# Mutations at the Interface of a Minibinder for an NTF2 Domain-Containing Protein

The target is an NTF2 domain-containing protein from Kitasatospora; the sequence shown may be one domain of it.

Target sequence: MDFNSIANSFVGHYYTTFDGGIATRNNLASLYRPESMLTWEGKQVQGQAGIIETISRPELAVVKHSVTSSDAQPAPGGGVLVLVTGNLAVDNAFDKPMLFTETFNLQPIPDQPGGFFVYNQVFRLVFA

Starting binder sequence: MKREPRPDANSPEMRRIVEVIEDVIDKKIKDKREAEEVKEILRRERPYASREDLVLLYFALTR

The two are predicted to dock like this:
Amino acid sequence: MDFNSIANSFVGHYYTTFDGGIATRNNLASLYRPESMLTWEGKQVQGQAGIIETISRPELAVVKHSVTSSDAQPAPGGGVLVLVTGNLAVDNAFDKPMLFTETFNLQPIPDQPGGFFVYNQVFRLVFA
Amino acid sequence: MKREPRPDANSPEMRRIVEVIEDVIDKKIKDKREAEEVKEILRRERPYASREDLVLLYFALTR
Repeated sequence: MDFNSIANSFVGHYYTTFDGGIATRNNLASLYRPESMLTWEGKQVQGQAGIIETISRPELAVVKHSVTSSDAQPAPGGGVLVLVTGNLAVDNAFDKPMLFTETFNLQPIPDQPGGFFVYNQVFRLVFA
Repeated sequence: MKREPRPDANSPEMRRIVEVIEDVIDKKIKDKREAEEVKEILRRERPYASREDLVLLYFALTR
């Protein structure tokens, strides 16, 4: 499976699970390890517990990600770099979703062939 | 107690985020006097707010 296939499968899984509500979103925890780091709107968080807490905030309870485009590249160590752009809709407050960009650095899980985890992740809304 | 304004407080992007939040305040708070009071509080506090703080406020207002 090439890096484009890995990235496309990951992005589909990630946002489907994220957008499934808080209980379903917690299933993303297995993607994160102690060395994983998320920067969310400029705030850095490291480790599974902190990352899940960050993405499970009540303000984010009901959201929908609509991917406009994604790009992928091979990264060192057999990793995959992913750049996503799209729209994020928050429940019912507005008809107009916000633009977002998000990056992932996916790395192979040691001793688990074909398995990847999120090593780095950066999320930003884009205010035009 | 002493707070310092953030270095990015007046950046074009931070000003745009505040504009978006003010638009939400106007749409969500029907009483014009109350809406203006809330916006005045935002304007007073925004130099001390991180981007994350403002984005979380935006989401809270739009729920």

The structures and the changes in binding described here all come from computer models, and none of them should be taken as a laboratory result.

1. If arginine 16 to phenylalanine is made in helix 1 of the starting design, which serves as the first reference, binding to the target is predicted to go down. In the reference, the binder's Arg16 lies against Phe127 and Ala128 of the target and its side chain hydrogen-bonds to the backbone of Ala128. Phe16 still touches both residues but cannot make that hydrogen bond. The likely reason for the decline is this lost polar contact, which the aromatic ring does not replace. Arg16 is kept.

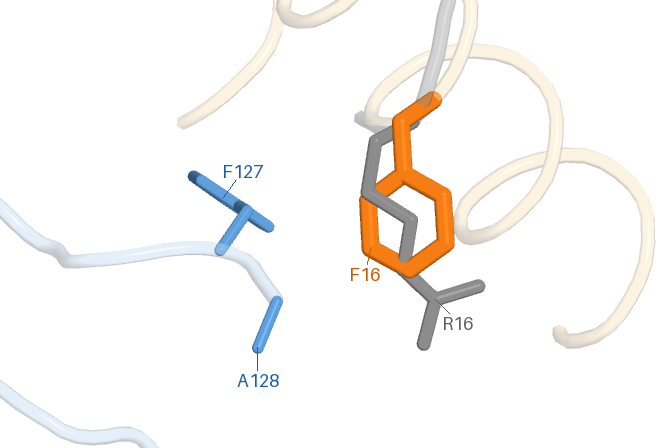
Arginine 16 to phenylalanine, with the old side chain in gray, the new one in orange, and target residues Phe127 and Ala128 in blue. These views use one predicted model apiece and draw its polar contacts as dashes; the text counts only contacts that most of the models share.

2. Phenylalanine 59 to lysine, in helix 3: a much worse binder, by prediction. Phe59 of the reference sits among Trp40, Glu59, Leu60, Leu88, Val90 and Leu125 of the target, a mostly hydrophobic setting. The model does not place Lys59 reliably, so no replacement contacts can be read from it. A charged side chain is probably a poor match for so many nonpolar neighbors. The reference keeps Phe59.

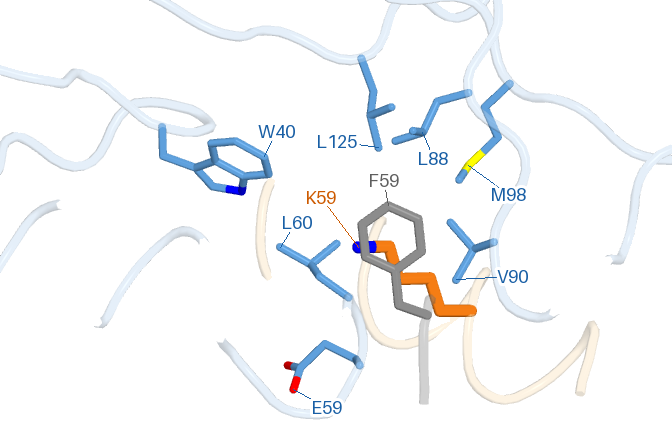
Phenylalanine 59 to lysine, with target residues Trp40, Glu59, Leu60, Leu88, Val90, Met98 and Leu125 drawn.

3. When glutamate 52 to glutamine, leucine 56 to phenylalanine, phenylalanine 59 to methionine and alanine 60 to asparagine are applied together in helix 3, contact with the target should weaken, according to the model. Glu52 forms salt bridges with the target's Lys43 and Arg57; Gln52 has neither, though it stays against Trp40 and Lys43 and gains a hydrogen bond to the backbone of Trp40. Phe56 keeps the contacts of Leu56 with Trp40, Arg57 and Glu59. Met59 retains only Leu60 from the old set and adds Met98. Residue 60 is marginal before and after, near Glu59. Elsewhere, the binder's Arg63 trades its packing on Glu59 for a salt bridge with Asp91. The lost charge pairs and the thinner contact at position 59 may both contribute, but the variant cannot separate them. None of the four mutations is carried forward.

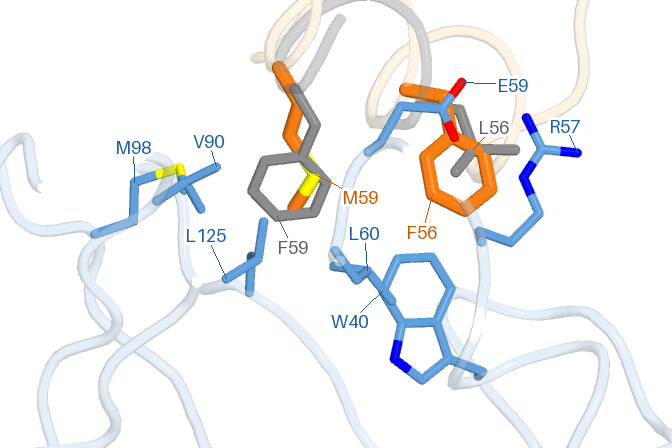
Phenylalanine 59 to methionine and leucine 56 to phenylalanine, with target residues Trp40, Arg57, Glu59, Leu60, Val90, Met98 and Leu125 drawn.

4. If tyrosine 58, phenylalanine 59 and threonine 62 in helix 3, and arginine 63 in the loop after it, are all changed to tryptophan, binding to the target is predicted to stay about where it is. Trp58 extends the contact of Tyr58 with Met98 to Val90, Leu125 and Phe127. Trp59 loses Trp40 but reaches Val63, keeping the rest of Phe59's neighbors. Trp62 gives up a backbone-to-backbone hydrogen bond with Ala93, keeps Phe94 and adds Val90. Trp63 loses the hydrogen bond that Arg63 makes to the backbone of Pro58, but packs on Pro58, Glu59 and Ala61. The added aromatic contact may simply offset what is lost. With no predicted gain, the reference stands unchanged.

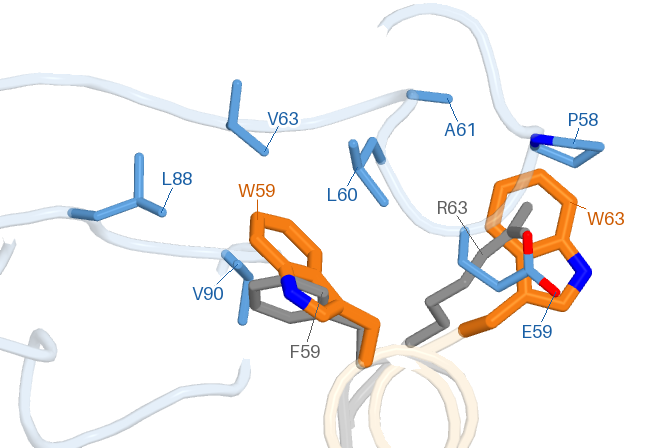
Phenylalanine 59 to tryptophan and arginine 63 to tryptophan, with target residues Pro58, Glu59, Leu60, Ala61, Val63, Leu88 and Val90 drawn.

5. Isoleucine 17 to tryptophan and valine 20 to tyrosine in helix 1, with glutamate 52 to aspartate and phenylalanine 59 to tyrosine in helix 3: a far worse binder, as modelled. In the reference, Ile17 and Val20 both rest on the target's Phe127, Glu52 pairs with Lys43 and Arg57, and Phe59 occupies its hydrophobic site. None of the four new side chains is placed with confidence, so the contacts cannot say which mutation does the damage. Crowding from the two larger residues on helix 1 is one possibility. All four original residues remain in the reference.

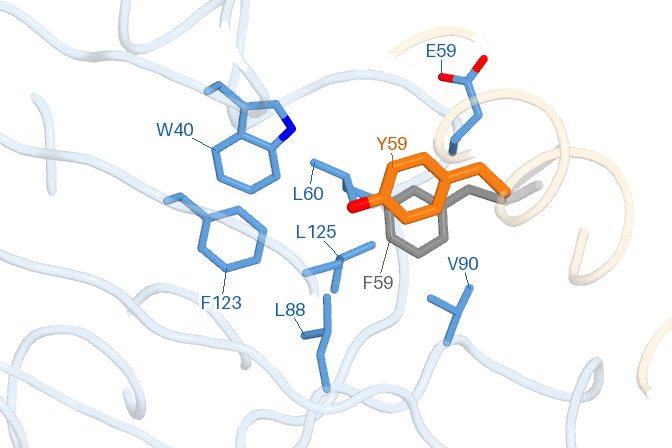
Phenylalanine 59 to tyrosine, with target residues Trp40, Glu59, Leu60, Leu88, Val90, Phe123 and Leu125 drawn.

6. When tyrosine 58 to arginine is applied in helix 3, contact with the target should persist at about the same strength, the model suggests. Both Tyr58 and Arg58 lie against Met98. Around them, the binder's Val55 gains Leu125, Phe59 gains Met98 and Thr62 gains Val90, while Arg63 loses Glu59. The long arginine side chain can probably cover Met98 with its nonpolar portion, much as tyrosine does with its ring. Tyr58 stays in the reference.

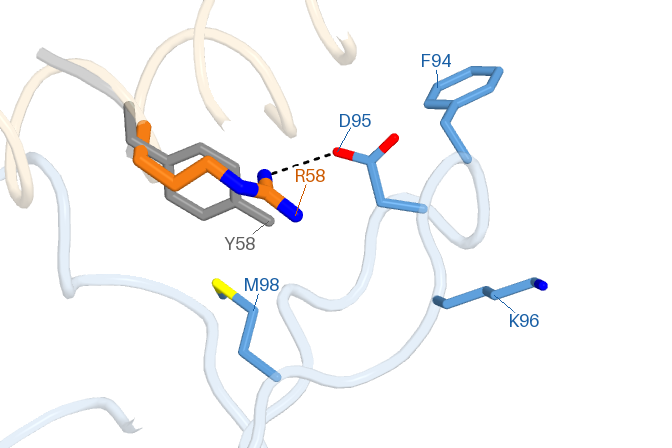
Tyrosine 58 to arginine, with target residues Phe94, Asp95, Lys96 and Met98 drawn.

7. If glutamate 13 to isoleucine is made in helix 1, binding to the target is predicted to go up. Glu13 forms a salt bridge with Arg124 of the target; Ile13 gives that up and packs on Phe127 instead. In helix 3, Val55 and Tyr58 also come into contact with Leu125. A plausible reading is that a nonpolar side chain beside Phe127 is worth more here than the charge pair. The mutation is carried forward, and the design with Ile13 becomes the reference.

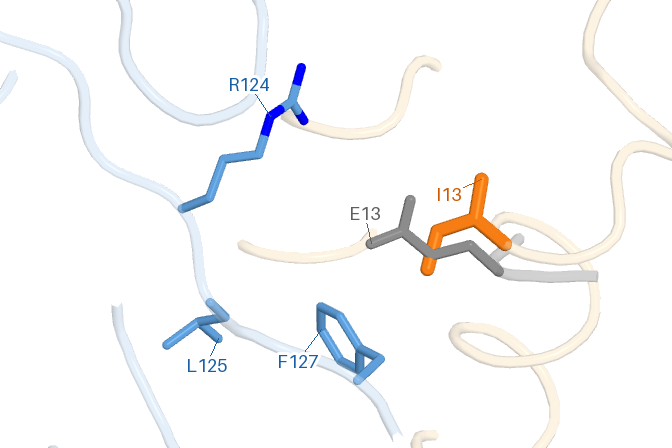
Glutamate 13 to isoleucine, with target residues Arg124, Leu125 and Phe127 drawn.

8. Threonine 62 to alanine, near the end of helix 3: a better binder, by prediction. In the new reference, Thr62 has only marginal contact with Val90, Asp91 and Ala93 of the target. Ala62 packs on Val90. The smaller, wholly nonpolar side chain probably suits this valine better than one carrying a hydroxyl group. Ala62 joins Ile13 in the reference.

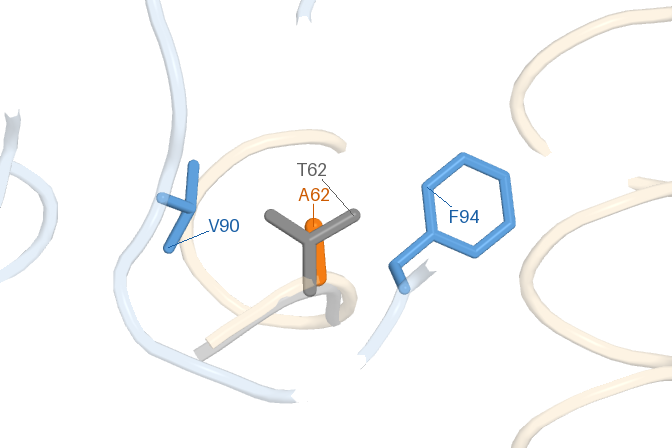
Threonine 62 to alanine, with target residues Val90 and Phe94 drawn.

9. When arginine 15 to leucine is applied in helix 1, contact with the target should persist essentially unchanged, according to the model. Neither Arg15 nor Leu15 has a steady contact with the target. The result is what would be expected of a residue outside the interface. Arg15 stays for now.

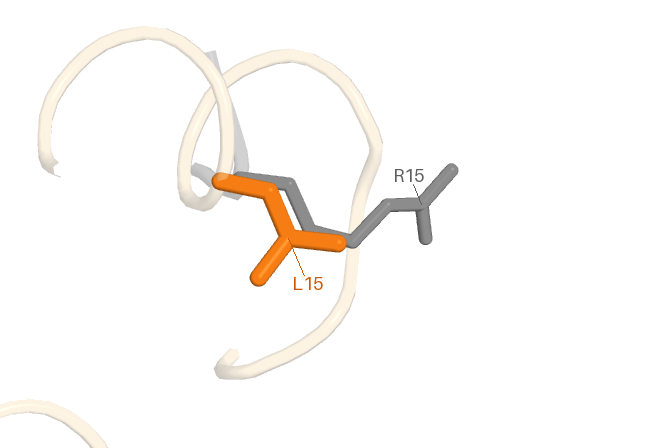
Arginine 15 to leucine, with no target residue close enough to be drawn.

10. If tyrosine 58 to tryptophan is made on its own in helix 3, binding to the target is predicted to stay put. Tyr58 now touches Met98 and Leu125; Trp58 keeps both and adds Val90. The larger aromatic ring fits the nonpolar surroundings, but the extra contact brings no clear predicted gain. The reference retains Tyr58.

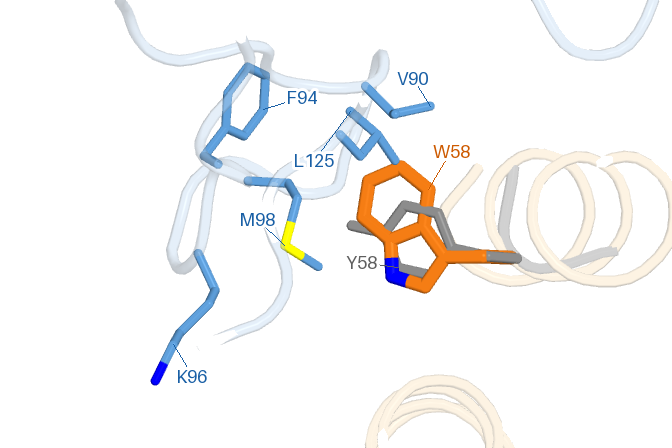
Tyrosine 58 to tryptophan, with target residues Val90, Phe94, Lys96, Met98 and Leu125 drawn.

11. Lysine 27 to isoleucine and lysine 28 to threonine in helix 1, with arginine 51 to alanine and tyrosine 58 to phenylalanine in helix 3: a far worse binder, as modelled. Arg51 packs on Glu41, Arg124 and Phe127, forms a salt bridge with Glu41 and hydrogen-bonds to the backbone of Leu125, despite lying close to the like-charged Arg124. Ala51 retains only marginal contact with Glu41 and Arg124. Ile27 gains packing on Phe94, Thr28 loses a slight contact with Ala93, and Phe58 keeps Met98 and Leu125. The loss of Arg51's polar contacts is the most visible change and a likely contributor, though the variant does not isolate it. The reference is unaltered.

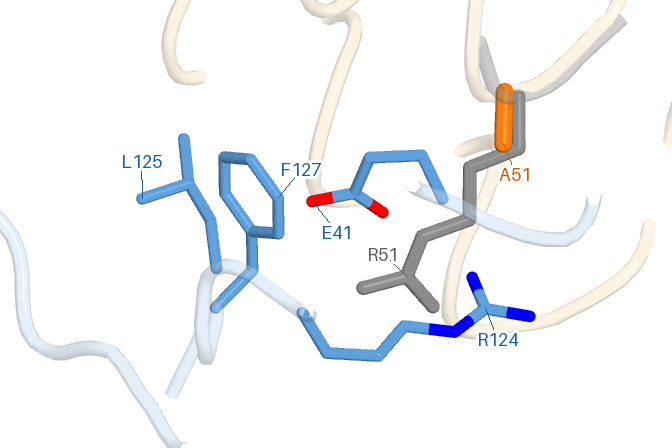
Arginine 51 to alanine, with target residues Glu41, Arg124, Leu125 and Phe127 drawn.

12. When lysine 27 to aspartate is applied in helix 1, contact with the target should hold at about its present strength, the model suggests. Lys27 has only a slight contact with the target's Asp95, and Asp27 has no steady contact at all. So little is at stake here that even a reversal of charge probably costs nothing noticeable. Lys27 remains.

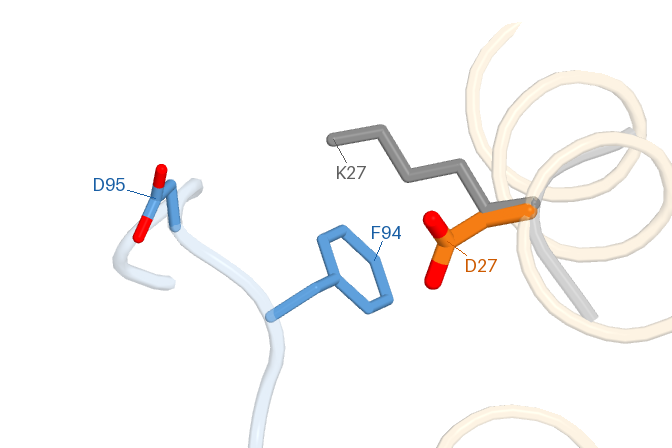
Lysine 27 to aspartate, with target residues Phe94 and Asp95 drawn.

13. If arginine 63 to glutamine is made in the loop after helix 3, binding to the target is predicted to stay about the same. The side chain of Arg63 hydrogen-bonds to the backbone of Pro58. Gln63 loses that bond and lies only marginally near Pro58 and Glu59. The hydrogen bond appears to contribute little, perhaps because it sits at the end of the binder. Arg63 is kept.

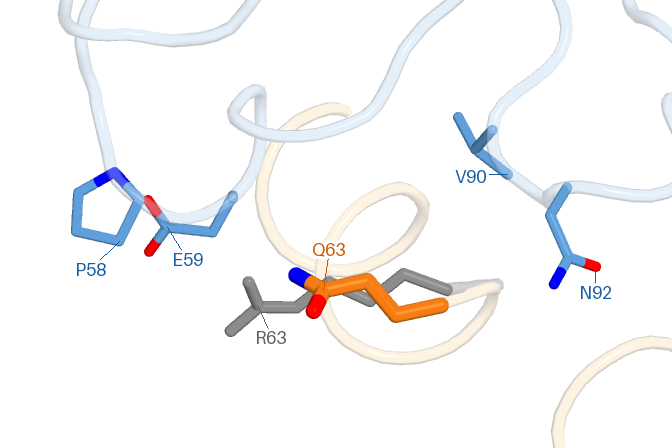
Arginine 63 to glutamine, with target residues Pro58, Glu59, Val90 and Asn92 drawn.

14. Arginine 15 to leucine and valine 24 to alanine in helix 1, with aspartate 53 to glutamate and tyrosine 58 to tryptophan in helix 3: a better binder, by prediction. Only position 58 touches the target steadily, and Trp58 again adds Val90 to Met98 and Leu125. Yet this mutation alone, like arginine 15 to leucine alone, leaves predicted binding about level. The contacts therefore do not explain the gain, which may come from the other two mutations or from the combination. All four are carried forward into the reference.

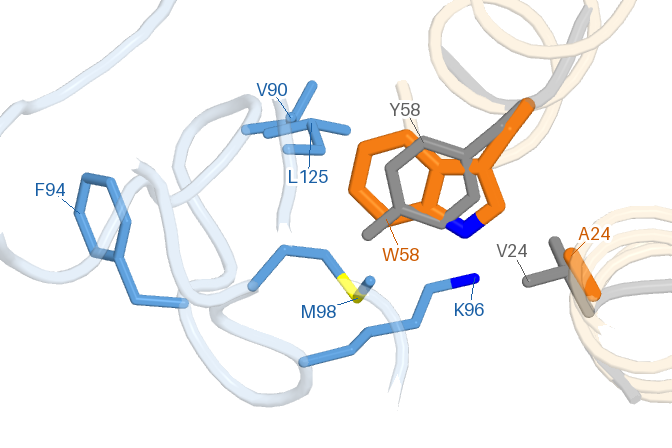
Tyrosine 58 to tryptophan and valine 24 to alanine, with target residues Val90, Phe94, Lys96, Met98 and Leu125 drawn.

15. When valine 55 to glutamine is applied in helix 3, contact with the target should weaken greatly, according to the model. Val55 packs on Trp40, Glu41, Leu125 and Phe127. Gln55 gains a hydrogen bond to Glu41 but loses Trp40, and elsewhere Arg16 loses its packing on Ala128 and Arg51 its packing on Phe127. A polar side chain is probably a poor exchange for valine among these largely nonpolar neighbors. Val55 stays in place.

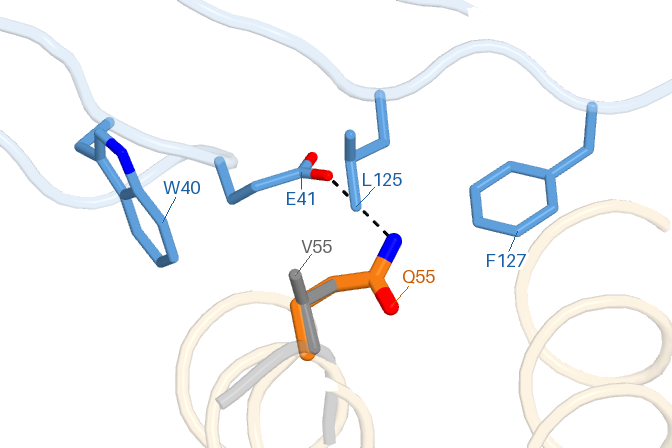
Valine 55 to glutamine, with target residues Trp40, Glu41, Leu125 and Phe127 drawn.

16. If valine 55 to methionine is made instead, binding to the target is predicted to go down. Met55 keeps Glu41, Leu125 and Phe127 but, like glutamine, loses Trp40, and the same contacts of Arg16 and Arg51 disappear. Methionine is nonpolar, so polarity cannot be the whole explanation; the longer side chain may simply fit less well than compact valine. The reference keeps Val55.

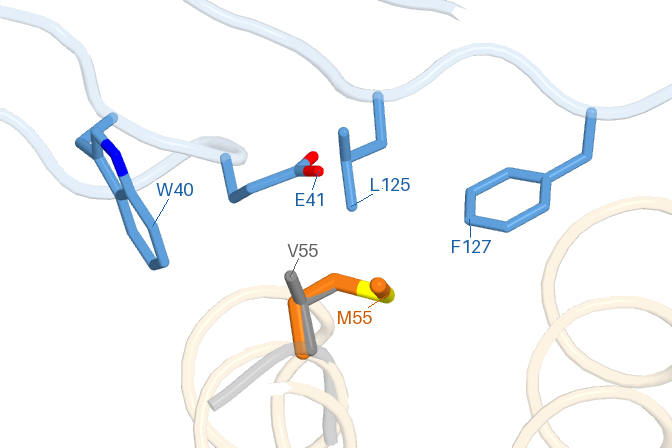
Valine 55 to methionine, with target residues Trp40, Glu41, Leu125 and Phe127 drawn.

The best design overall is therefore the reference from variant 14, with Ile13, Leu15, Ala24, Glu53, Trp58 and Ala62. It is predicted to bind far better than the starting design, and its interface is modelled with confidence.

Final binder sequence: MKREPRPDANSPIMLRIVEVIEDAIDKKIKDKREAEEVKEILRRERPYASREELVLLWFALAR

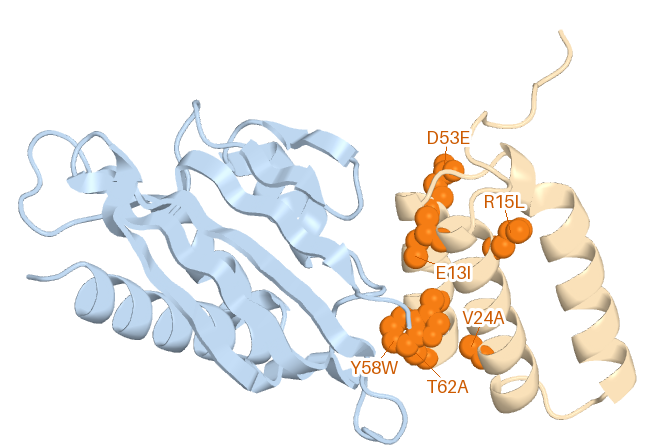
The whole final complex, with the target in pale blue, the binder in pale orange, and the side chains that differ from the start as orange spheres.

For this target, the predictions favor a nonpolar center on helix 3 framed by a few well-placed polar contacts. Position 59 calls for a large hydrophobic side chain among Trp40, Leu60, Leu88, Val90 and Leu125. Phenylalanine serves best so far and lysine is strongly disfavored; methionine and tyrosine appear only in weaker combinations, and tryptophan in one that is level. Position 55 favors compact valine against Trp40, Leu125 and Phe127, over both glutamine and methionine. Position 62 favors small, nonpolar alanine beside Val90. Position 58 is tolerant: tyrosine, arginine and tryptophan are predicted to perform about equally when exchanged singly.

On helix 1, the target's Phe127 favors isoleucine at position 13, even at the cost of a salt bridge. Ile17 and Val20 meet the same phenylalanine, and enlarging them is a risk, though it is tested only alongside other mutations. Arg16 is worth keeping for its hydrogen bond to the backbone of Ala128. Arg51, which pairs with Glu41, and Glu52, which pairs with Arg57, also look worth keeping, but their replacements are seen only in groups.

What to avoid, on these predictions, is charge at position 59, polarity or extra length at position 55, and the loss of Arg16. Positions 15, 27 and 63 tolerate the single changes tried, so they offer freedom more than binding strength. The gain from the four mutations of variant 14 remains unassigned.